# Reading a minibinder interface on 8-oxo-dGTP diphosphatase

A loop tryptophan is the landmark of this site on a bacterial 8-oxo-dGTP diphosphatase. Its broad aromatic side chain meets several helices of our 80-residue minibinder, and acidic residues line other parts of the site. All structures and binding outcomes here are model predictions, untested by experiment.

Target: MFLTTLCYIEKDDCYLMLHRVKKENDLNHDKWIGVGGKFEAEEMPEECMMREVKEETGLTLTSYRARGVITFISNEWGTEYMHLFTADQFTGEITDCDEGELVWVPKKEIKDLKLWEGDKIFLRLLDECEEYFSLKLVYEGDTLVDKKLIIAGKEQKAE

Starting binder: SELRADPAELEALREEMRRELPRARPKYKEVARLALEALDAIAANDRARLDATIERLRGVVTPQTLQRYSAFFEFLRQFM

The two are predicted to dock like this:
């Protein structure tokens, strides 16, 4: 069990997303993800998020919001608590990322990306819900097998 | 004698991970090292070493590392 962050950086109705595209001998995935990673010792969620964004993108965030917590349950990898953020102001310029390609993806095109099924849920929530949310996602392998959404102390339909 | 794998797929992943490891950023380097160790354990038919390596992976795997090394993790699933 461990703690991570995930941040979707916003500009011009786009999210900055990571997709690794290689021509040959590729270790990577065909799925898109935001910027994030594992907490280091004694970090607040915001400190982890800002460090990971700086390391991955070269950007320094100047305005961001905590959007929710995702409880990932995996039969393969155990339980992870992921702190979800959006950020709409930053300084600096994107540097090349050796983990893959950083791409500004229009928010209306997100539904067309190859994503984990659970990621589709919270990406929609980021666009449609202003309140802090708690989302549980249960995976068996790559298959989402259960989900639960709580907003303001009330269970909601997770779609 | 219970670690059966497609030899070509195993060697392709080992070769690619050997290229990745020296170039991996600090945040990916431990997962890359453990991935290569797991592949080496499979190649050596060493179940105890593989199981120990998988347990260490559980301590460091994140969505970002799963996404970065998805070909390895899909391959590894057959042994988990």
């Amino acid at each position: 069990m461990f703690l991570t962050t995930l941040c979707y950086i916003e500009k011009d109705d786009c999210y900055l997303m990571l997709h690794r595209v290689k021509k040959e001998n590729d270790l990577n995935h065909d799925k898109w993800i935001g910027v994030g990673g594992k907490f280091e010792a004694e970090e607040m969620p915001e400190e982890c998020m800002m460090r990971e964004v700086k390391e991955e993108t070269g950007l320094t965030l100047t305005s961001y919001r905590a959007r929710g917590v995702i409880t990932f349950i995996s039969n393969e990898w155990g339980t992870e608590y992921m702190h979800l953020f959006t950020a709409d102001q930053f300084t600096g310029e994107i540097t090349d990322c050796d983990e893959g390609e950083l791409v500004w993806v229009p928010k209306k095109e997100i539904k067309d990306l190859k994503l984990w099924e659970g990621d589709k849920i919270f990406l929609r929530l980021l666009d449609e819900c202003e309140e802090y949310f708690s989302l549980k996602l249960v995976y068996e392998g790559d298959t989402l097998v259960d989900k639960k959404l709580i907003i303001a102390g009330k269970e909601q339909k997770a779609e | 004698s219970e670690l059966r794998a497609d030899p070509a797929e195993l060697e392709a992943l080992r070769e690619e991970m050997r290229r990745e490891l020296p170039r991996a950023r600090p945040k990916y380097k431990e997962v890359a090292r453990l991935a290569l160790e797991a592949l080496d354990a499979i190649a050596a038919n060493d179940r105890a070493r593989l199981d120990a390596t998988i347990e260490r992976l559980r301590g460091v795997v994140t969505p970002q590392t799963l996404q970065r090394y998805s070909a390895f993790f899909e391959f590894l699933r057959q042994f988990m």

The tryptophan is the target's W77. Mutations are always in the binder, and each design is compared with the incumbent, the best design so far.

## 1. Position 62

T to N at position 62 scores far below the starting binder, which remains the incumbent. The threonine, in the loop before helix 4, rests against target T4 and K38. With asparagine, the model cannot place the binder reliably. Threonine's branched shape may matter here, but there are no trustworthy new contacts to check.

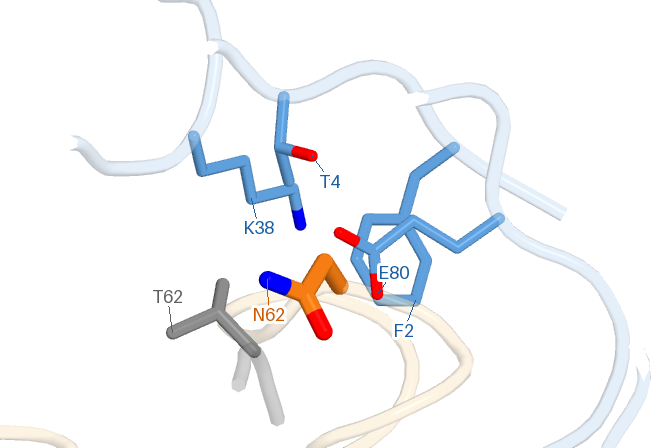
T to N at position 62, overlaid on the earlier pose near target F2, T4, K38 and E80, with the old side chain gray, the new orange and target residues blue. Dashes in these pictures mark polar contacts in a single prediction; the text counts only contacts that most of the models share.

## 2. Positions 15 and 63

E to R at position 15 and P to R at position 63 make predicted binding much stronger, and both are carried forward. Position 15, in helix 1, has no lasting target contact either way. In helix 4, proline touches only target E80. Arginine also reaches target F72, M82 and W116, forms a salt bridge with D119, and hydrogen-bonds to E80 through its backbone. Position 63 is the likelier cause, though the mutations arrive together.

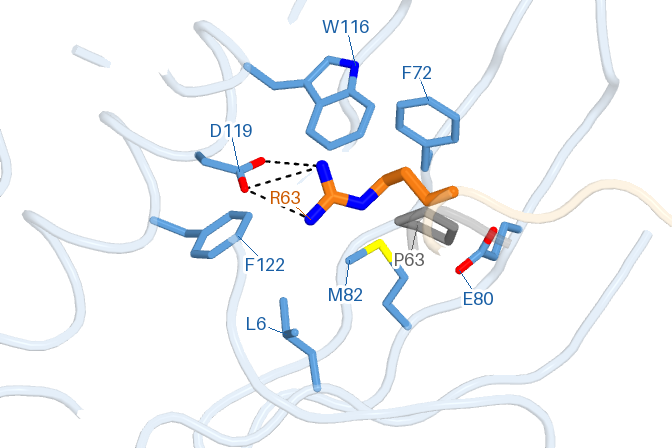
P to R at position 63, with target F72, E80, M82, W116 and D119.

## 3. Positions 20 and 63

With E to P at position 20 and R to K at position 63, the design scores below the incumbent. Lysine keeps the bonds to target E80 and D119 but loses W116, so charge alone may not suffice. Position 20 makes no persistent contact before or after, although proline could disturb helix 1.

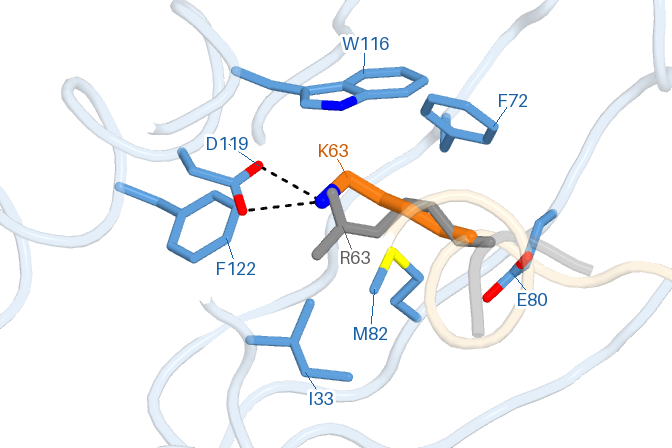
R to K at position 63, with target F72, E80, M82, W116 and D119.

## 4. Position 25

R to L at position 25 leaves predicted binding about the same, and the incumbent stays. This loop arginine forms salt bridges with target E55, E56 and E99, whereas leucine merely leans on E56. Binder Y28 gains a hydrogen bond to E56, which may compensate.

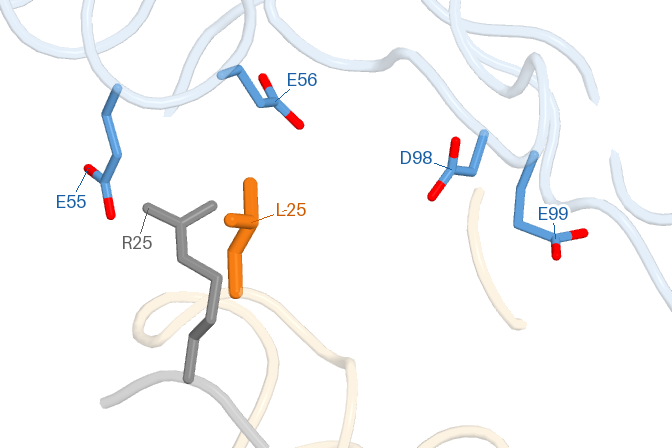
R to L at position 25, with target E55, E56, D98 and E99.

## 5. Positions 65 and 74

T to F at position 65 and E to R at position 74 score above the incumbent, and both are kept. In helix 4, phenylalanine grazes target K38, where threonine had no lasting contact. In helix 5, glutamate hydrogen-bonds to target H29 but lies near the negative D142; arginine only brushes both. Relief of repulsion is plausible, but neither mutation is tested alone.

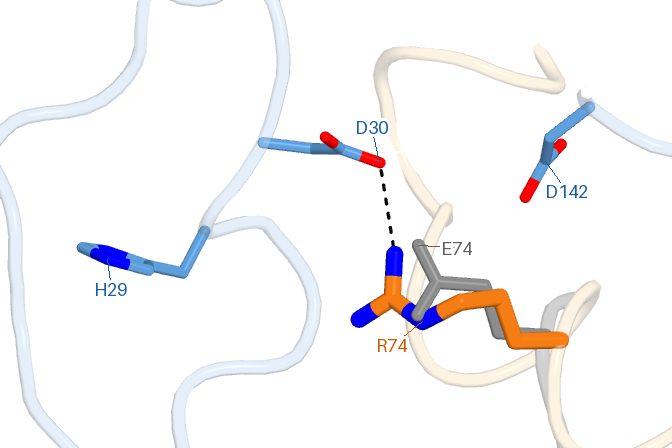
E to R at position 74, with target H29, D30 and D142.

## 6. Positions 57 and 60

Predicted binding weakens with L to F at position 57 and V to A at position 60, both in helix 3. Position 57 still touches target W77, and the backbone at 60 still bonds to target K38. These unchanged contacts leave the decline unexplained.

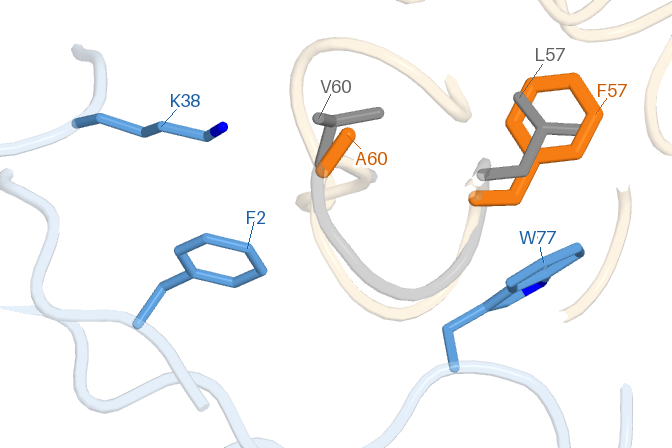
L to F at position 57 and V to A at position 60, with target F2, K38 and W77.

## 7. Positions 63 and 66

R to N at position 63 with L to F at position 66 scores below the incumbent. The short, neutral asparagine keeps target F72 and the backbone bond to E80, but loses M82, W116 and the D119 salt bridge. Phenylalanine, also in helix 4, retains target W77 but loses W116. Either retreat could be responsible.

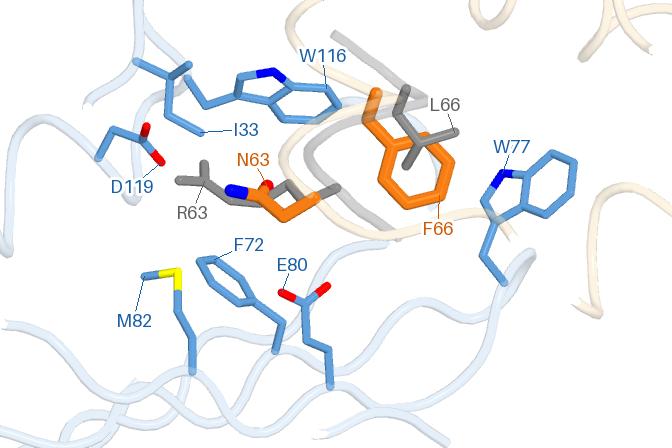
R to N at position 63 and L to F at position 66, with target F72, W77, M82, W116 and D119.

## 8. Position 63

R to Y at position 63 strengthens predicted binding and gives a new incumbent. Tyrosine keeps arginine's contacts with target F72, M82, W116 and E80, adds I33, and replaces the D119 salt bridge with a hydrogen bond. A ring with a polar tip seems well suited to hydrophobic surroundings that include an aspartate. The pose also shifts, so the gain may not be entirely local.

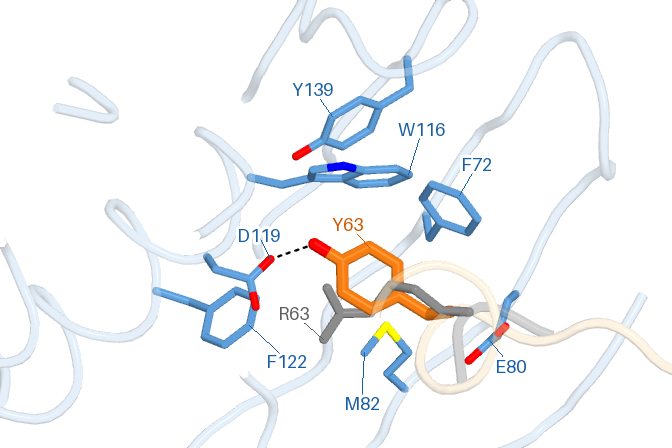
R to Y at position 63, with target F72, E80, M82, W116 and D119.

## 9. Position 63

Y to P at position 63 scores far below the incumbent. Proline touches target F72, E80 and W116 but gives up I33, M82 and D119. The backbone bond to E80 also vanishes, as expected for a residue without an amide hydrogen. This single mutation supports the importance of position 63.

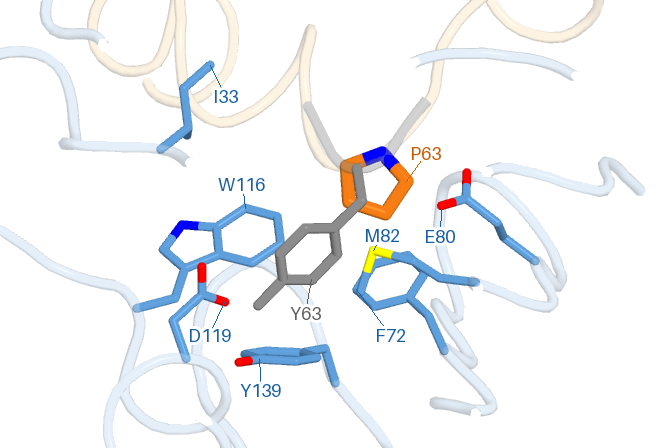
Y to P at position 63, with target I33, F72, E80, M82, W116 and D119.

## 10. Position 73

With F to L at position 73, predicted binding is weaker. Both side chains reach from helix 5 to target W77, but leucine offers a smaller, nonaromatic surface, which may fit less well. Elsewhere, binder V60 loses its backbone bond to target K38.

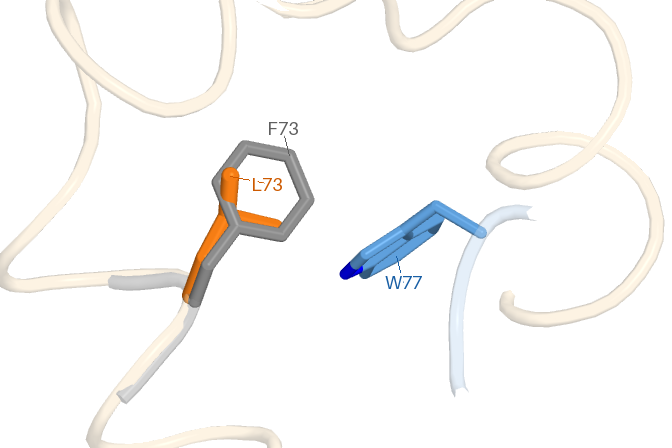
F to L at position 73, with target W77.

## 11. Positions 27 and 66

K to F at position 27 and L to A at position 66 make predicted binding much weaker. The helix 2 lysine forms salt bridges with target E52 and E56 and hydrogen-bonds to the G36 backbone; phenylalanine only rests on G37. At 66, alanine keeps target W116 but loses F72 and W77. Polar and hydrophobic contacts disappear together, so their costs cannot be separated.

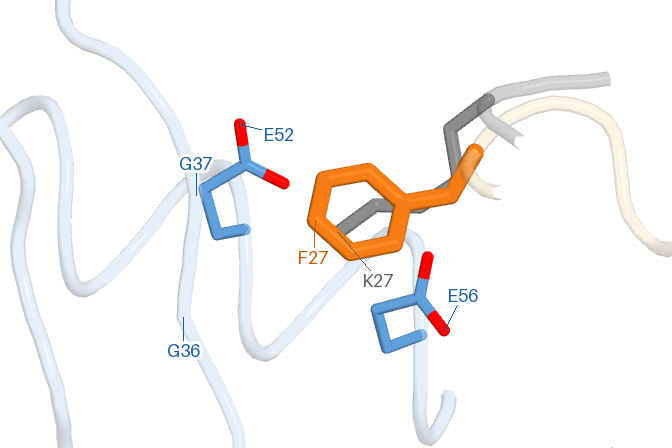
K to F at position 27, with target G36, G37, E52 and E56.

## 12. Positions 59 and 61

G to E at position 59 and V to Y at position 61 score below the incumbent. At the end of helix 3, glutamate makes a backbone bond to target K38, which glycine only skims. The loop tyrosine keeps valine's contact with target W77, bonds to its backbone and adds F2. However, binder V60 loses its K38 bond and T62 loses target T4, suggesting that the larger residues displace their neighbours.

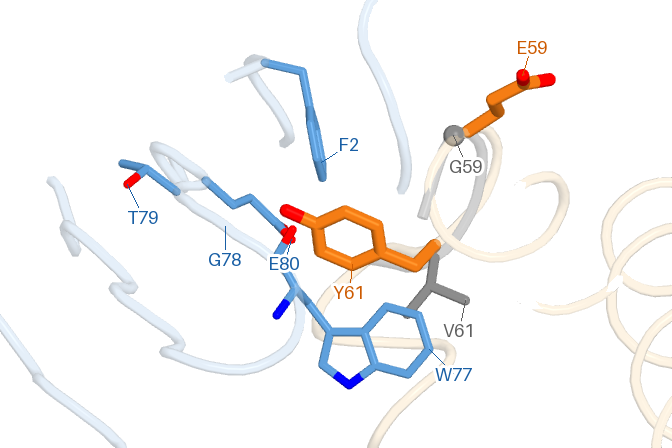
G to E at position 59 and V to Y at position 61, with target F2, W77 and E80.

## 13. Positions 16 and 57

Predicted binding is weaker with E to F at position 16 and L to I at position 57. In helix 1, phenylalanine meets target D26 and N28, removing both a salt bridge with R20 and a like-charge encounter with D30. Isoleucine still touches target W77. The lost bridge or the altered shape at 57 could be the cost.

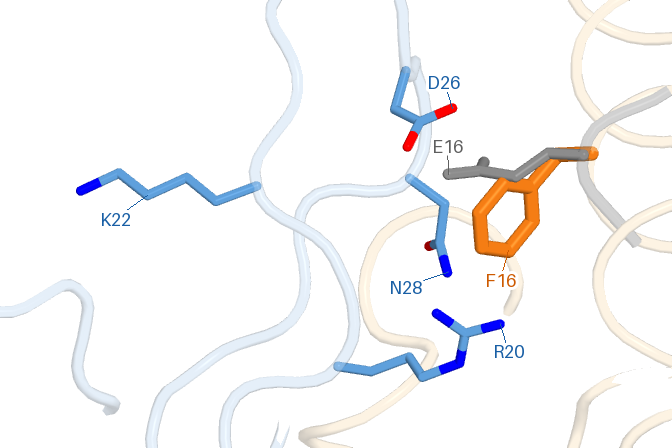
E to F at position 16, with target R20, K22, D26 and N28.

## 14. Positions 23 and 28

R to Y at position 23 with Y to A at position 28 scores below the incumbent. In helix 1, tyrosine settles against target D98, which arginine only grazes. In helix 2, alanine loses tyrosine's hydrogen bond to target E56, and binder K27 loses its bonds to E56 and G36. Position 28 may therefore help position that lysine.

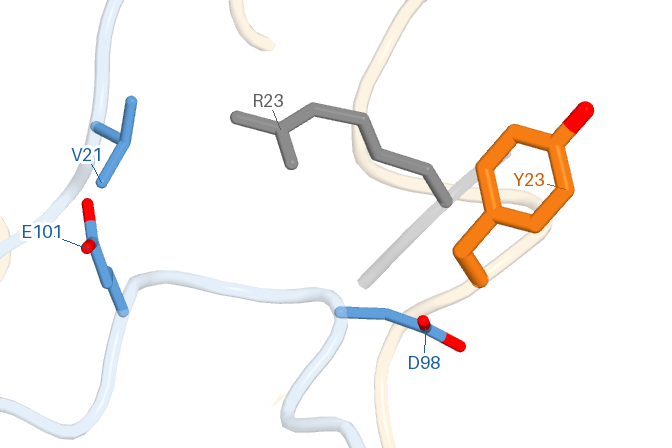
R to Y at position 23, with target V21, D98 and E101.

## 15. Positions 25 and 58

R to H at position 25 and R to V at position 58 score about level with the incumbent, which stays. Histidine keeps the bond to the target E55 backbone but drops the E56 salt bridge. Valine, in helix 3, keeps target W77 but loses the bond to the E76 backbone. Neither arginine appears essential.

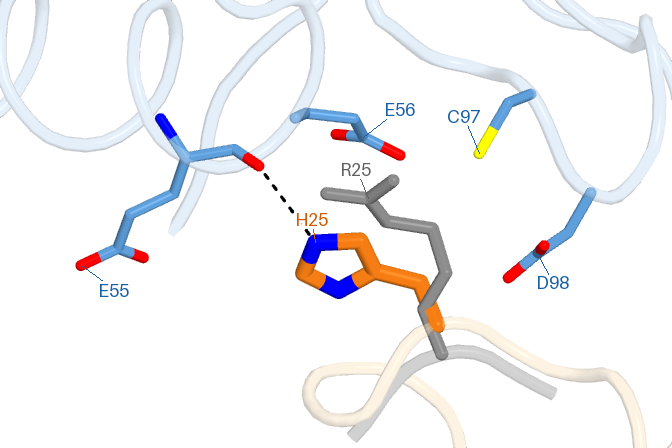
R to H at position 25, with target E55, E56 and D98.

## 16. Positions 69 and 77

Y to H at position 69 and R to V at position 77 weaken predicted binding. Either loop residue at 69 touches target R20. In helix 5, binder R77 forms salt bridges with target E76 and D142, whereas valine only touches E76. Lost charge pairing is the likelier explanation, though it is not isolated.

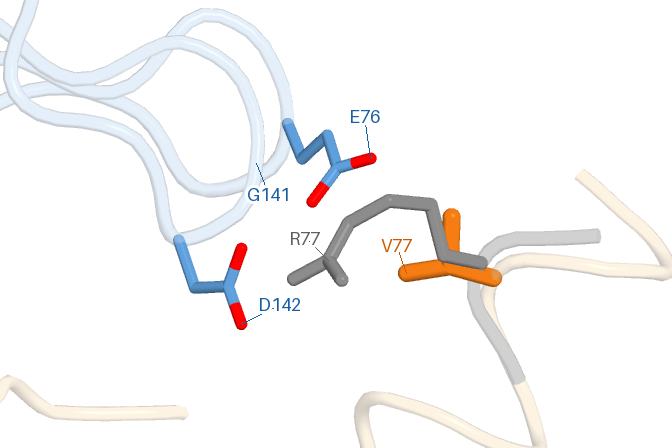
R to V at position 77, with target E76, G141 and D142.

## What the target wants

Design 8 is the overall best, scoring far above the start with a confidently predicted interface. It carries R15, Y63, F65 and R74.

Final binder: SELRADPAELEALRREMRRELPRARPKYKEVARLALEALDAIAANDRARLDATIERLRGVVTYQFLQRYSAFFRFLRQFM

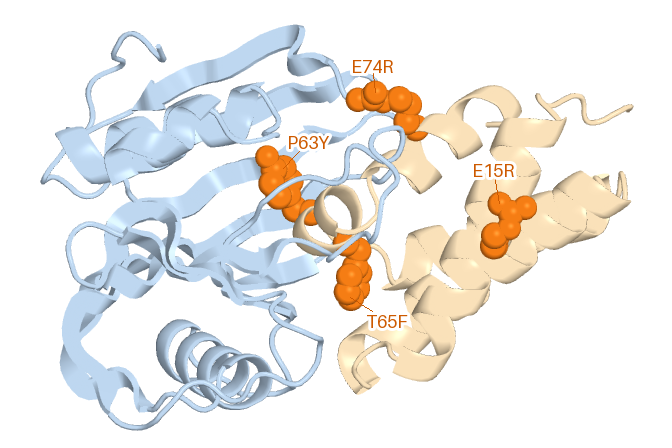
The final complex, with the target pale blue, the binder pale orange and side chains that differ from the start as orange spheres.

The predictions most clearly favor a large side chain at binder position 63 that spans target F72, M82 and W116 and offers a polar tip to D119. Tyrosine is the best tried, followed by arginine. Around target W77, they favor retaining binder F73 and, less certainly, L57, V61 and L66.

Paired mutations suggest keeping binder K27 and Y28 facing the target's E52 and E56 patch, and arginines at 74 and 77 near target D142. Binder positions 25 and 58 appear more tolerant. The predictions argue most firmly against proline at 63 and against replacing threonine with asparagine at 62.